Interviewer: The target is a response regulator from Cytophagales: METQFTNSESRPTVLLVDDDEEDRMLMRMALESMEMSVPVQEFESGEKLLSFLHQETNGSSTAALNSWIVILDKYMPGMSGFDTLQQIKENPLWQRIPIVLFVNTQNQGEMELCVDLGATVCISKPLYFEEIKELMRQVYQHWLAQTSATSAQNLPIQ

The starting design is a 65-residue minibinder: SRQERLIMIADLILKPYIELEMPEEQIQEVIDTRRLAANDSSPATLEIVRNNLIAFFKLIQEKRQ

Predicted starting complex, target first:
Amino acid sequence: METQFTNSESRPTVLLVDDDEEDRMLMRMALESMEMSVPVQEFESGEKLLSFLHQETNGSSTAALNSWIVILDKYMPGMSGFDTLQQIKENPLWQRIPIVLFVNTQNQGEMELCVDLGATVCISKPLYFEEIKELMRQVYQHWLAQTSATSAQNLPIQ
Amino acid sequence: SRQERLIMIADLILKPYIELEMPEEQIQEVIDTRRLAANDSSPATLEIVRNNLIAFFKLIQEKRQ
């Protein structure tokens, strides 16, 4: 019987949410450079991500078992990353989706809000390819390990 | 800097252009775009470079499909 845990064979899809095409391009390049094939979907706004999630769950409970990792920028016109995060966490079908939110880690207010709203990881957005590659590798491999364990709070952040 | 970042992106794009054997004229466009970024750090020029690099990357994605 196939179990809902076989995510390692059906690899999680990374949902990149950022209005900046350059940043999305670099993150996609980094994900494509990984040793394993990583499915990626891009969204230029929080609104478009939320529309996707509504379509995929269709109000049904089984879509909450899709294996998604959201990588979300805080700074977007209109609906901010904080607004987007809040709406995801308020929906019982989506509240377990792991979310990496890019914030200014030197701003205590942003860090506190990011944690309080329930982001899985709150971190600064790296600017250069090698740092982006390492971040994507750490995030993706950590989530794969978490899908074999019961805790999502052990992601190494440094 | 933004200039350094765009030059880095151009270099990242150039490698798969060569590996996928894109037409020599298209490879030259990547090289020319990199040179443009290296020679002029004005915001207007860097925006042109950025848009060119995004378009170049989309061609890689289409070729690999």

Where do they meet?

Designer: The binder's first and third helices cover a mostly helical patch of the target. It combines acidic Asp20, Glu21, Glu22, Asp23 and Glu32, greasy Met25, Leu26, Met29 and Phe129, and a loop carrying Leu127 and Tyr128. All structures and outcomes here are computed, with no experiment behind them.

Interviewer: Say what the binder mutations Met8 to Glu and Phe57 to Tyr do to the interaction.

Designer: They tighten it, in the prediction. On helix 3, Tyr57 keeps the ring against target Met25, Arg28 and Met29 and adds a hydrogen bond to Glu32. On helix 1, Glu8 gives up most of methionine's packing with target Leu26, Tyr128 and Phe129. This mutant can't apportion the credit, and both mutations carry forward.

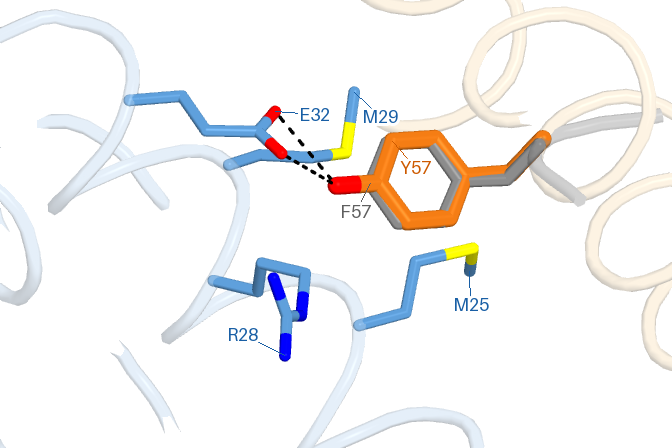
Phe57 to Tyr beside target Met25, Arg28, Met29 and Glu32, with the old side chain gray, the new one orange and the target's residues blue. Here and below, any dashes link polar atoms that lie close in one sampled model; the text counts only contacts that most of the models share.

Interviewer: In which direction does Leu12 to Phe push binding?

Designer: Sharply downward, by prediction. Both side chains rest on target Met29 and Phe129 from helix 1, so the contacts don't explain it. The rigid ring may be too bulky.

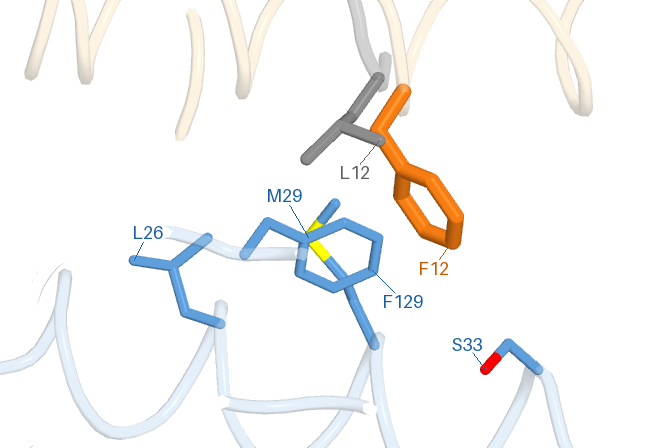
Leu12 to Phe, with target Leu26, Met29, Ser33 and Phe129.

Interviewer: Relative to the best design so far, is the Arg5 to Asn mutant tighter or looser?

Designer: Much looser, as modelled. Arg5, on helix 1, forms salt bridges with target Glu22 and Asp23 and hydrogen-bonds to the Leu127 backbone. Asparagine still bonds to the target backbone but loses the salt bridges, and binder Glu8 ends up near the like-charged target Glu130. Arginine's reach and charge probably both matter.

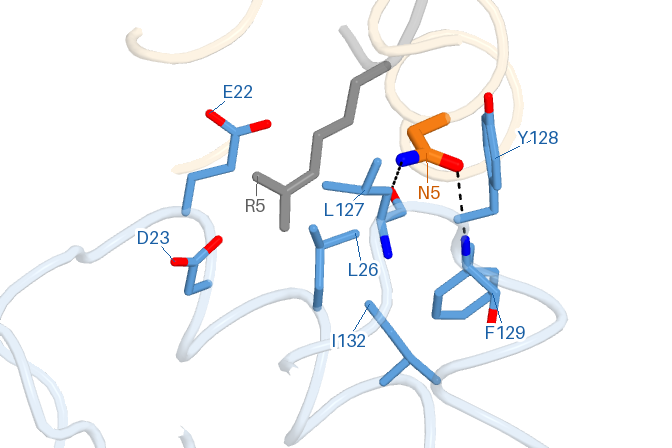
Arg5 to Asn, with target Glu22, Asp23, Leu127, Tyr128 and Phe129 among the neighbours.

Interviewer: What does Leu6 to His do to the interaction?

Designer: It is predicted to tighten it, so His6 stays. Leucine only grazes target Glu22, whereas histidine hydrogen-bonds to it, and neighbouring Arg5 now packs against that glutamate too. A polar donor seems a better match for a carboxylate.

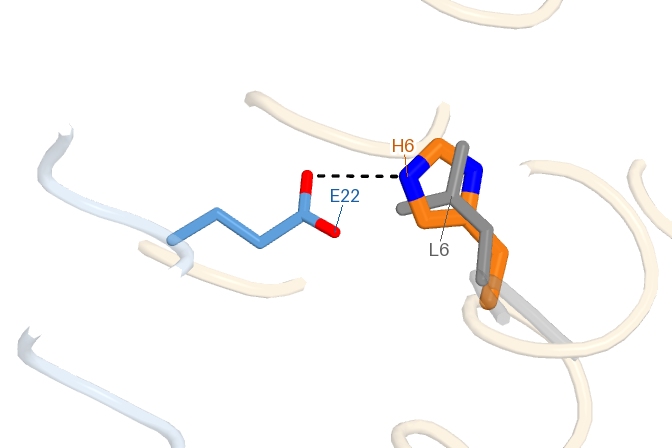
Leu6 to His, beside target Glu22.

Interviewer: Which way does Gln61 to Arg move binding?

Designer: Steeply down in the prediction, with no reliable placement of the binder. Gln61, on helix 3, just brushes target Arg28. Another positive charge there might be repelled, though that is only an inference.

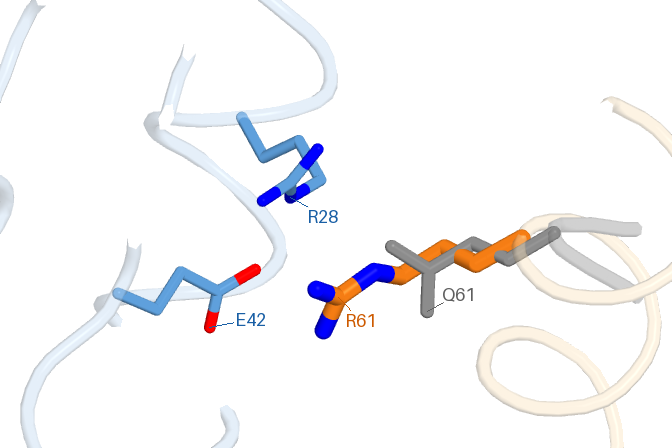
Gln61 to Arg, overlaid on the earlier design's pose, with target Arg28 and Glu42.

Interviewer: Is the Glu8 to Pro mutant tighter or looser?

Designer: Far looser, by prediction, and its position is uncertain. In the best design so far, Glu8 lies against target Phe129 and hydrogen-bonds to its backbone. Proline can't make that side-chain bond and may also distort helix 1.

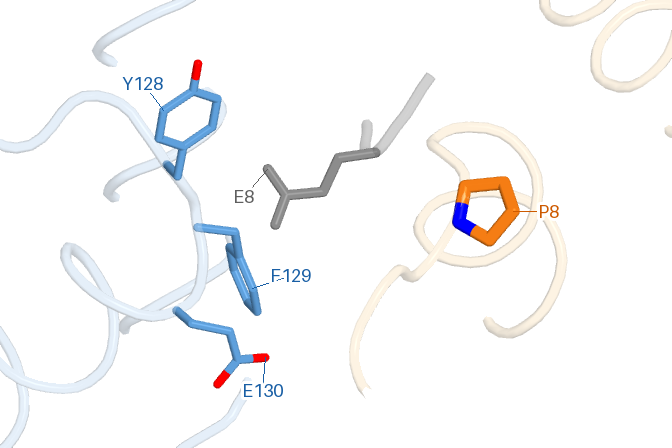
Glu8 to Pro, overlaid on the earlier pose, with target Tyr128, Phe129 and Glu130.

Interviewer: What do Ser1 to Leu and Arg64 to Gly do together?

Designer: They greatly loosen the modelled interaction, leaving no trustworthy pose. Ser1, at the binder's tip, has a backbone hydrogen bond to target Tyr128, and Arg64, late in helix 3, pairs with target Glu32. Glycine can't form that salt bridge, but either mutation could be responsible.

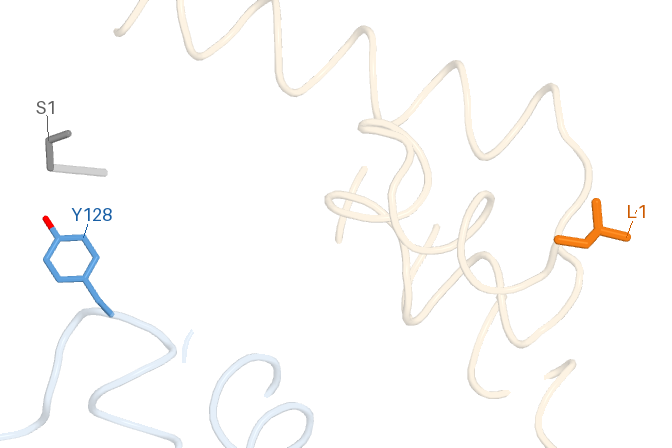
Ser1 to Leu, overlaid on the earlier pose, beside target Tyr128.

Interviewer: Where do Glu4 to Gln and Arg5 to His push binding?

Designer: A long way down, as computed. Gln4 loses a faint touch on target Tyr128, and Ser1's bond to that residue goes too. His5 only skims target Leu127, without arginine's salt bridges or backbone bond. I suspect position 5, given the asparagine result, but this pair doesn't isolate it.

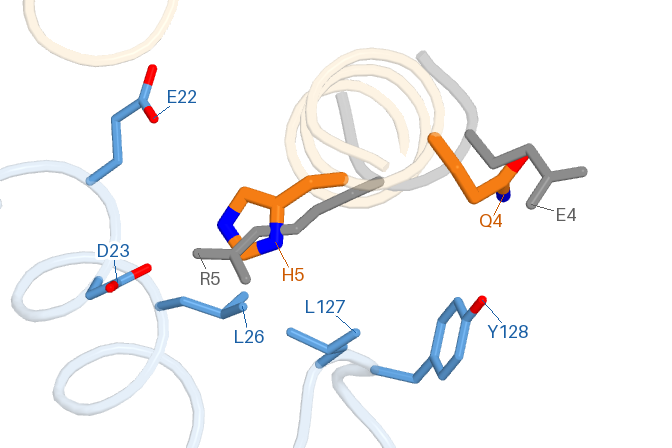
Arg5 to His and Glu4 to Gln, with target Glu22, Asp23, Leu26, Leu127 and Tyr128.

Interviewer: With Leu53 to Arg and Tyr57 to Phe, is the mutant tighter or looser?

Designer: Much looser in the prediction, which can't place it with confidence. Arg53 puts a charge on helix 3 where leucine lightly meets target Met25, and Phe57 lacks the hydroxyl that bonds to target Glu32. Either could hurt.

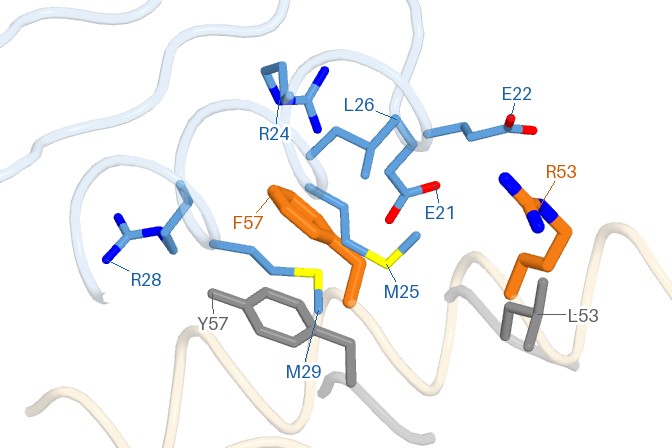
Tyr57 to Phe and Leu53 to Arg, overlaid on the earlier pose, with target residues including Met25, Arg28 and Met29.

Interviewer: Say what Glu4 to Lys does to the interaction.

Designer: It tightens the predicted interaction, and Lys4 is kept. Glutamate hardly reaches target Tyr128 from helix 1, while lysine lies against it. Its long aliphatic stem plausibly suits the ring, and a positive charge may suit this acidic site.

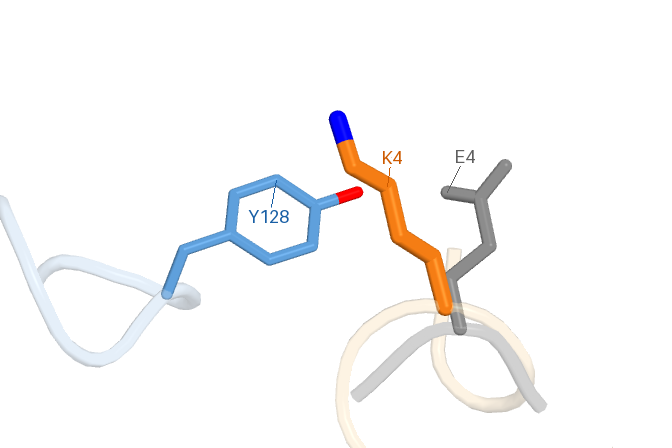
Glu4 to Lys, beside target Tyr128.

Interviewer: In which direction does Ile48 to Thr push binding?

Designer: Nowhere much; predicted binding stays about level. Neither side chain at this helix 3 position makes lasting contact with the target. The best design so far keeps Ile48.

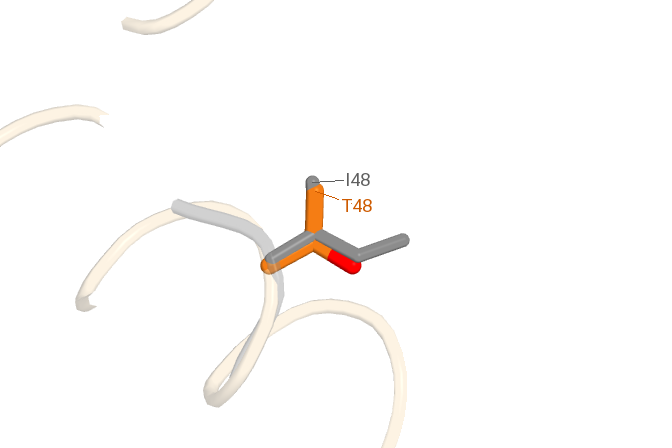
Ile48 to Thr, with no target residue near enough to draw.

Interviewer: Do Ser1 to Pro and Arg64 to Pro give a tighter or a looser binder?

Designer: A far looser one, as modelled. Pro1 loses the backbone bond to target Tyr128, Pro64 loses the salt bridge to target Glu32, and binder Arg2 no longer pairs with target Glu22. With both ends changed, I can't divide the blame.

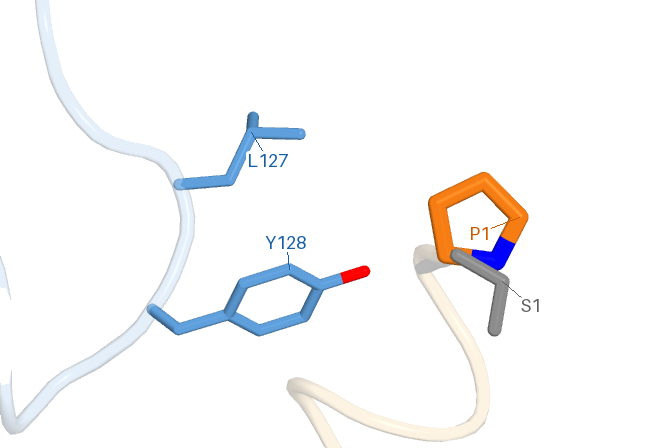
Ser1 to Pro, with target Leu127 and Tyr128.

Interviewer: What does Arg5 to Tyr do to the interaction?

Designer: It loosens it greatly, by prediction. Tyrosine merely brushes target Leu127, the salt bridges to target Glu22 and Asp23 vanish, and Ser1 lets go of target Tyr128. Like asparagine and histidine, it apparently can't replace a long, positive side chain that spans the acids and the loop.

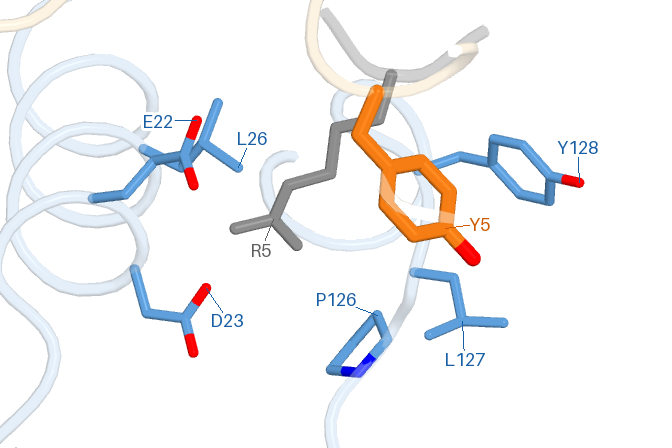
Arg5 to Tyr, with target Glu22, Asp23, Leu26, Pro126, Leu127 and Tyr128.

Interviewer: Which way does Tyr57 to Phe push binding on its own?

Designer: Sharply down in the prediction, with no dependable pose. Only the hydroxyl is removed, which suggests its bond to target Glu32 matters a great deal here, even though the starting design docks with phenylalanine.

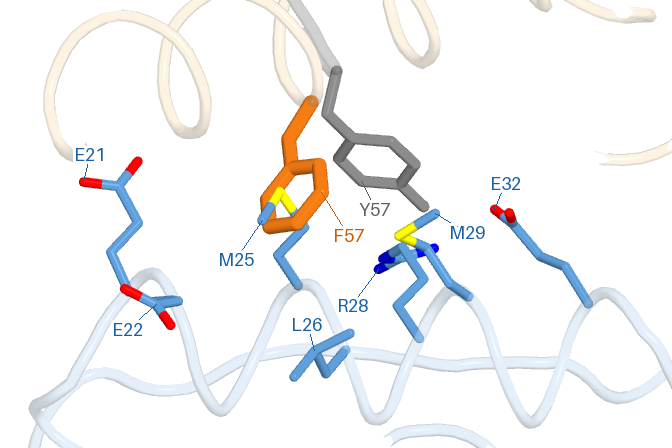
Tyr57 to Phe, overlaid on the earlier pose, with target residues including Met25, Arg28, Met29 and Glu32.

Interviewer: Is the His6 to Leu mutant tighter or looser than the best design so far?

Designer: Looser, as computed. The hydrogen bond to target Glu22 goes, and binder Arg2, Arg5 and Ile54 also lose contacts with that glutamate. Histidine seems to help organize the group around it.

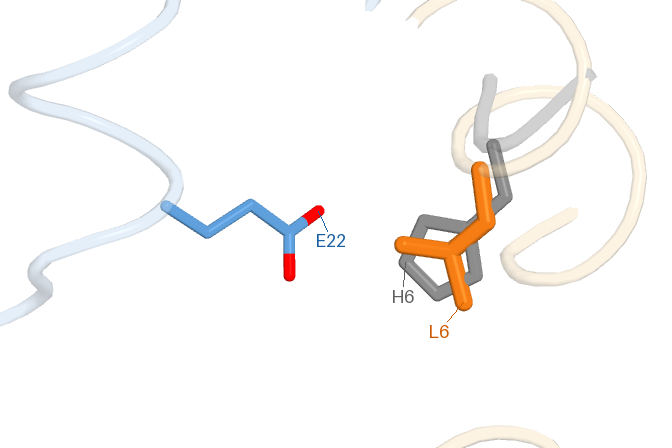
His6 to Leu, beside target Glu22.

Interviewer: And what does Ser1 to Val do?

Designer: It loosens the predicted interaction. Valine only grazes target Leu127 and Tyr128, the backbone bond to Tyr128 is lost, and binder Arg2 parts from target Glu22. As perhaps with leucine and proline, a nonpolar replacement may unsettle the binder's tip.

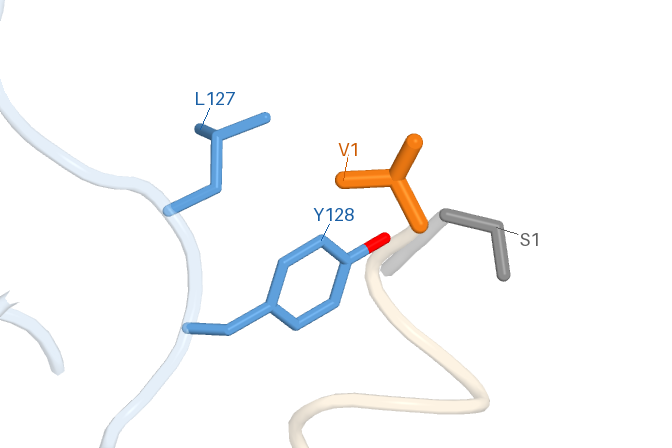
Ser1 to Val, with target Leu127 and Tyr128.

Interviewer: Which design comes out best overall?

Designer: The one carrying Glu4 to Lys, Leu6 to His, Met8 to Glu and Phe57 to Tyr. It is predicted to bind far better than the start, with a confidently modelled interface.

Its sequence is: SRQKRHIEIADLILKPYIELEMPEEQIQEVIDTRRLAANDSSPATLEIVRNNLIAFYKLIQEKRQ

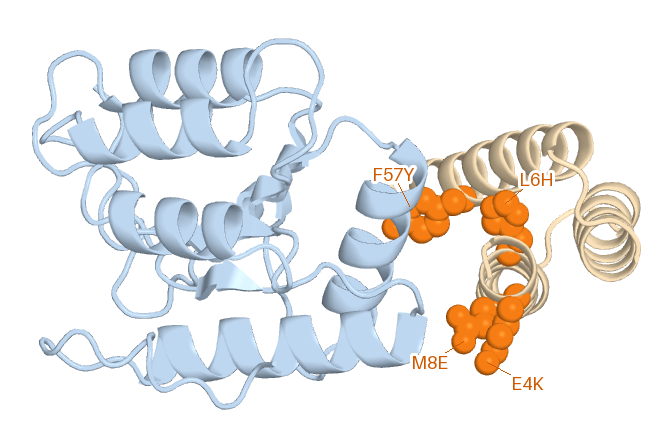
The whole final complex, with the target pale blue, the binder pale orange and side chains that differ from the start as orange spheres.

Interviewer: So what does this target want from a binder?

Designer: The predictions favor positive charges and hydrogen-bond donors around a greasy centre. Binder Arg5 bridges target Glu22, Asp23 and the Leu127 backbone, His6 bonds to target Glu22, and Tyr57 offers its hydroxyl to target Glu32. Along the target's loop and Phe129, they favor small, polar Ser1, long Lys4 and a hydrogen-bonding Glu8.

In the centre, binder Ile9, Leu12 and Ile54 cover the target's methionines and nearby side chains. Binder Arg2, Arg50, Lys58 and Arg64 add salt bridges, though none is tested alone.

The predictions argue against replacing Arg5, losing the donors at 6 or 57, or placing a nonpolar residue at 1, proline at 8, phenylalanine at 12 or arginine at 61, beside the target's own Arg28.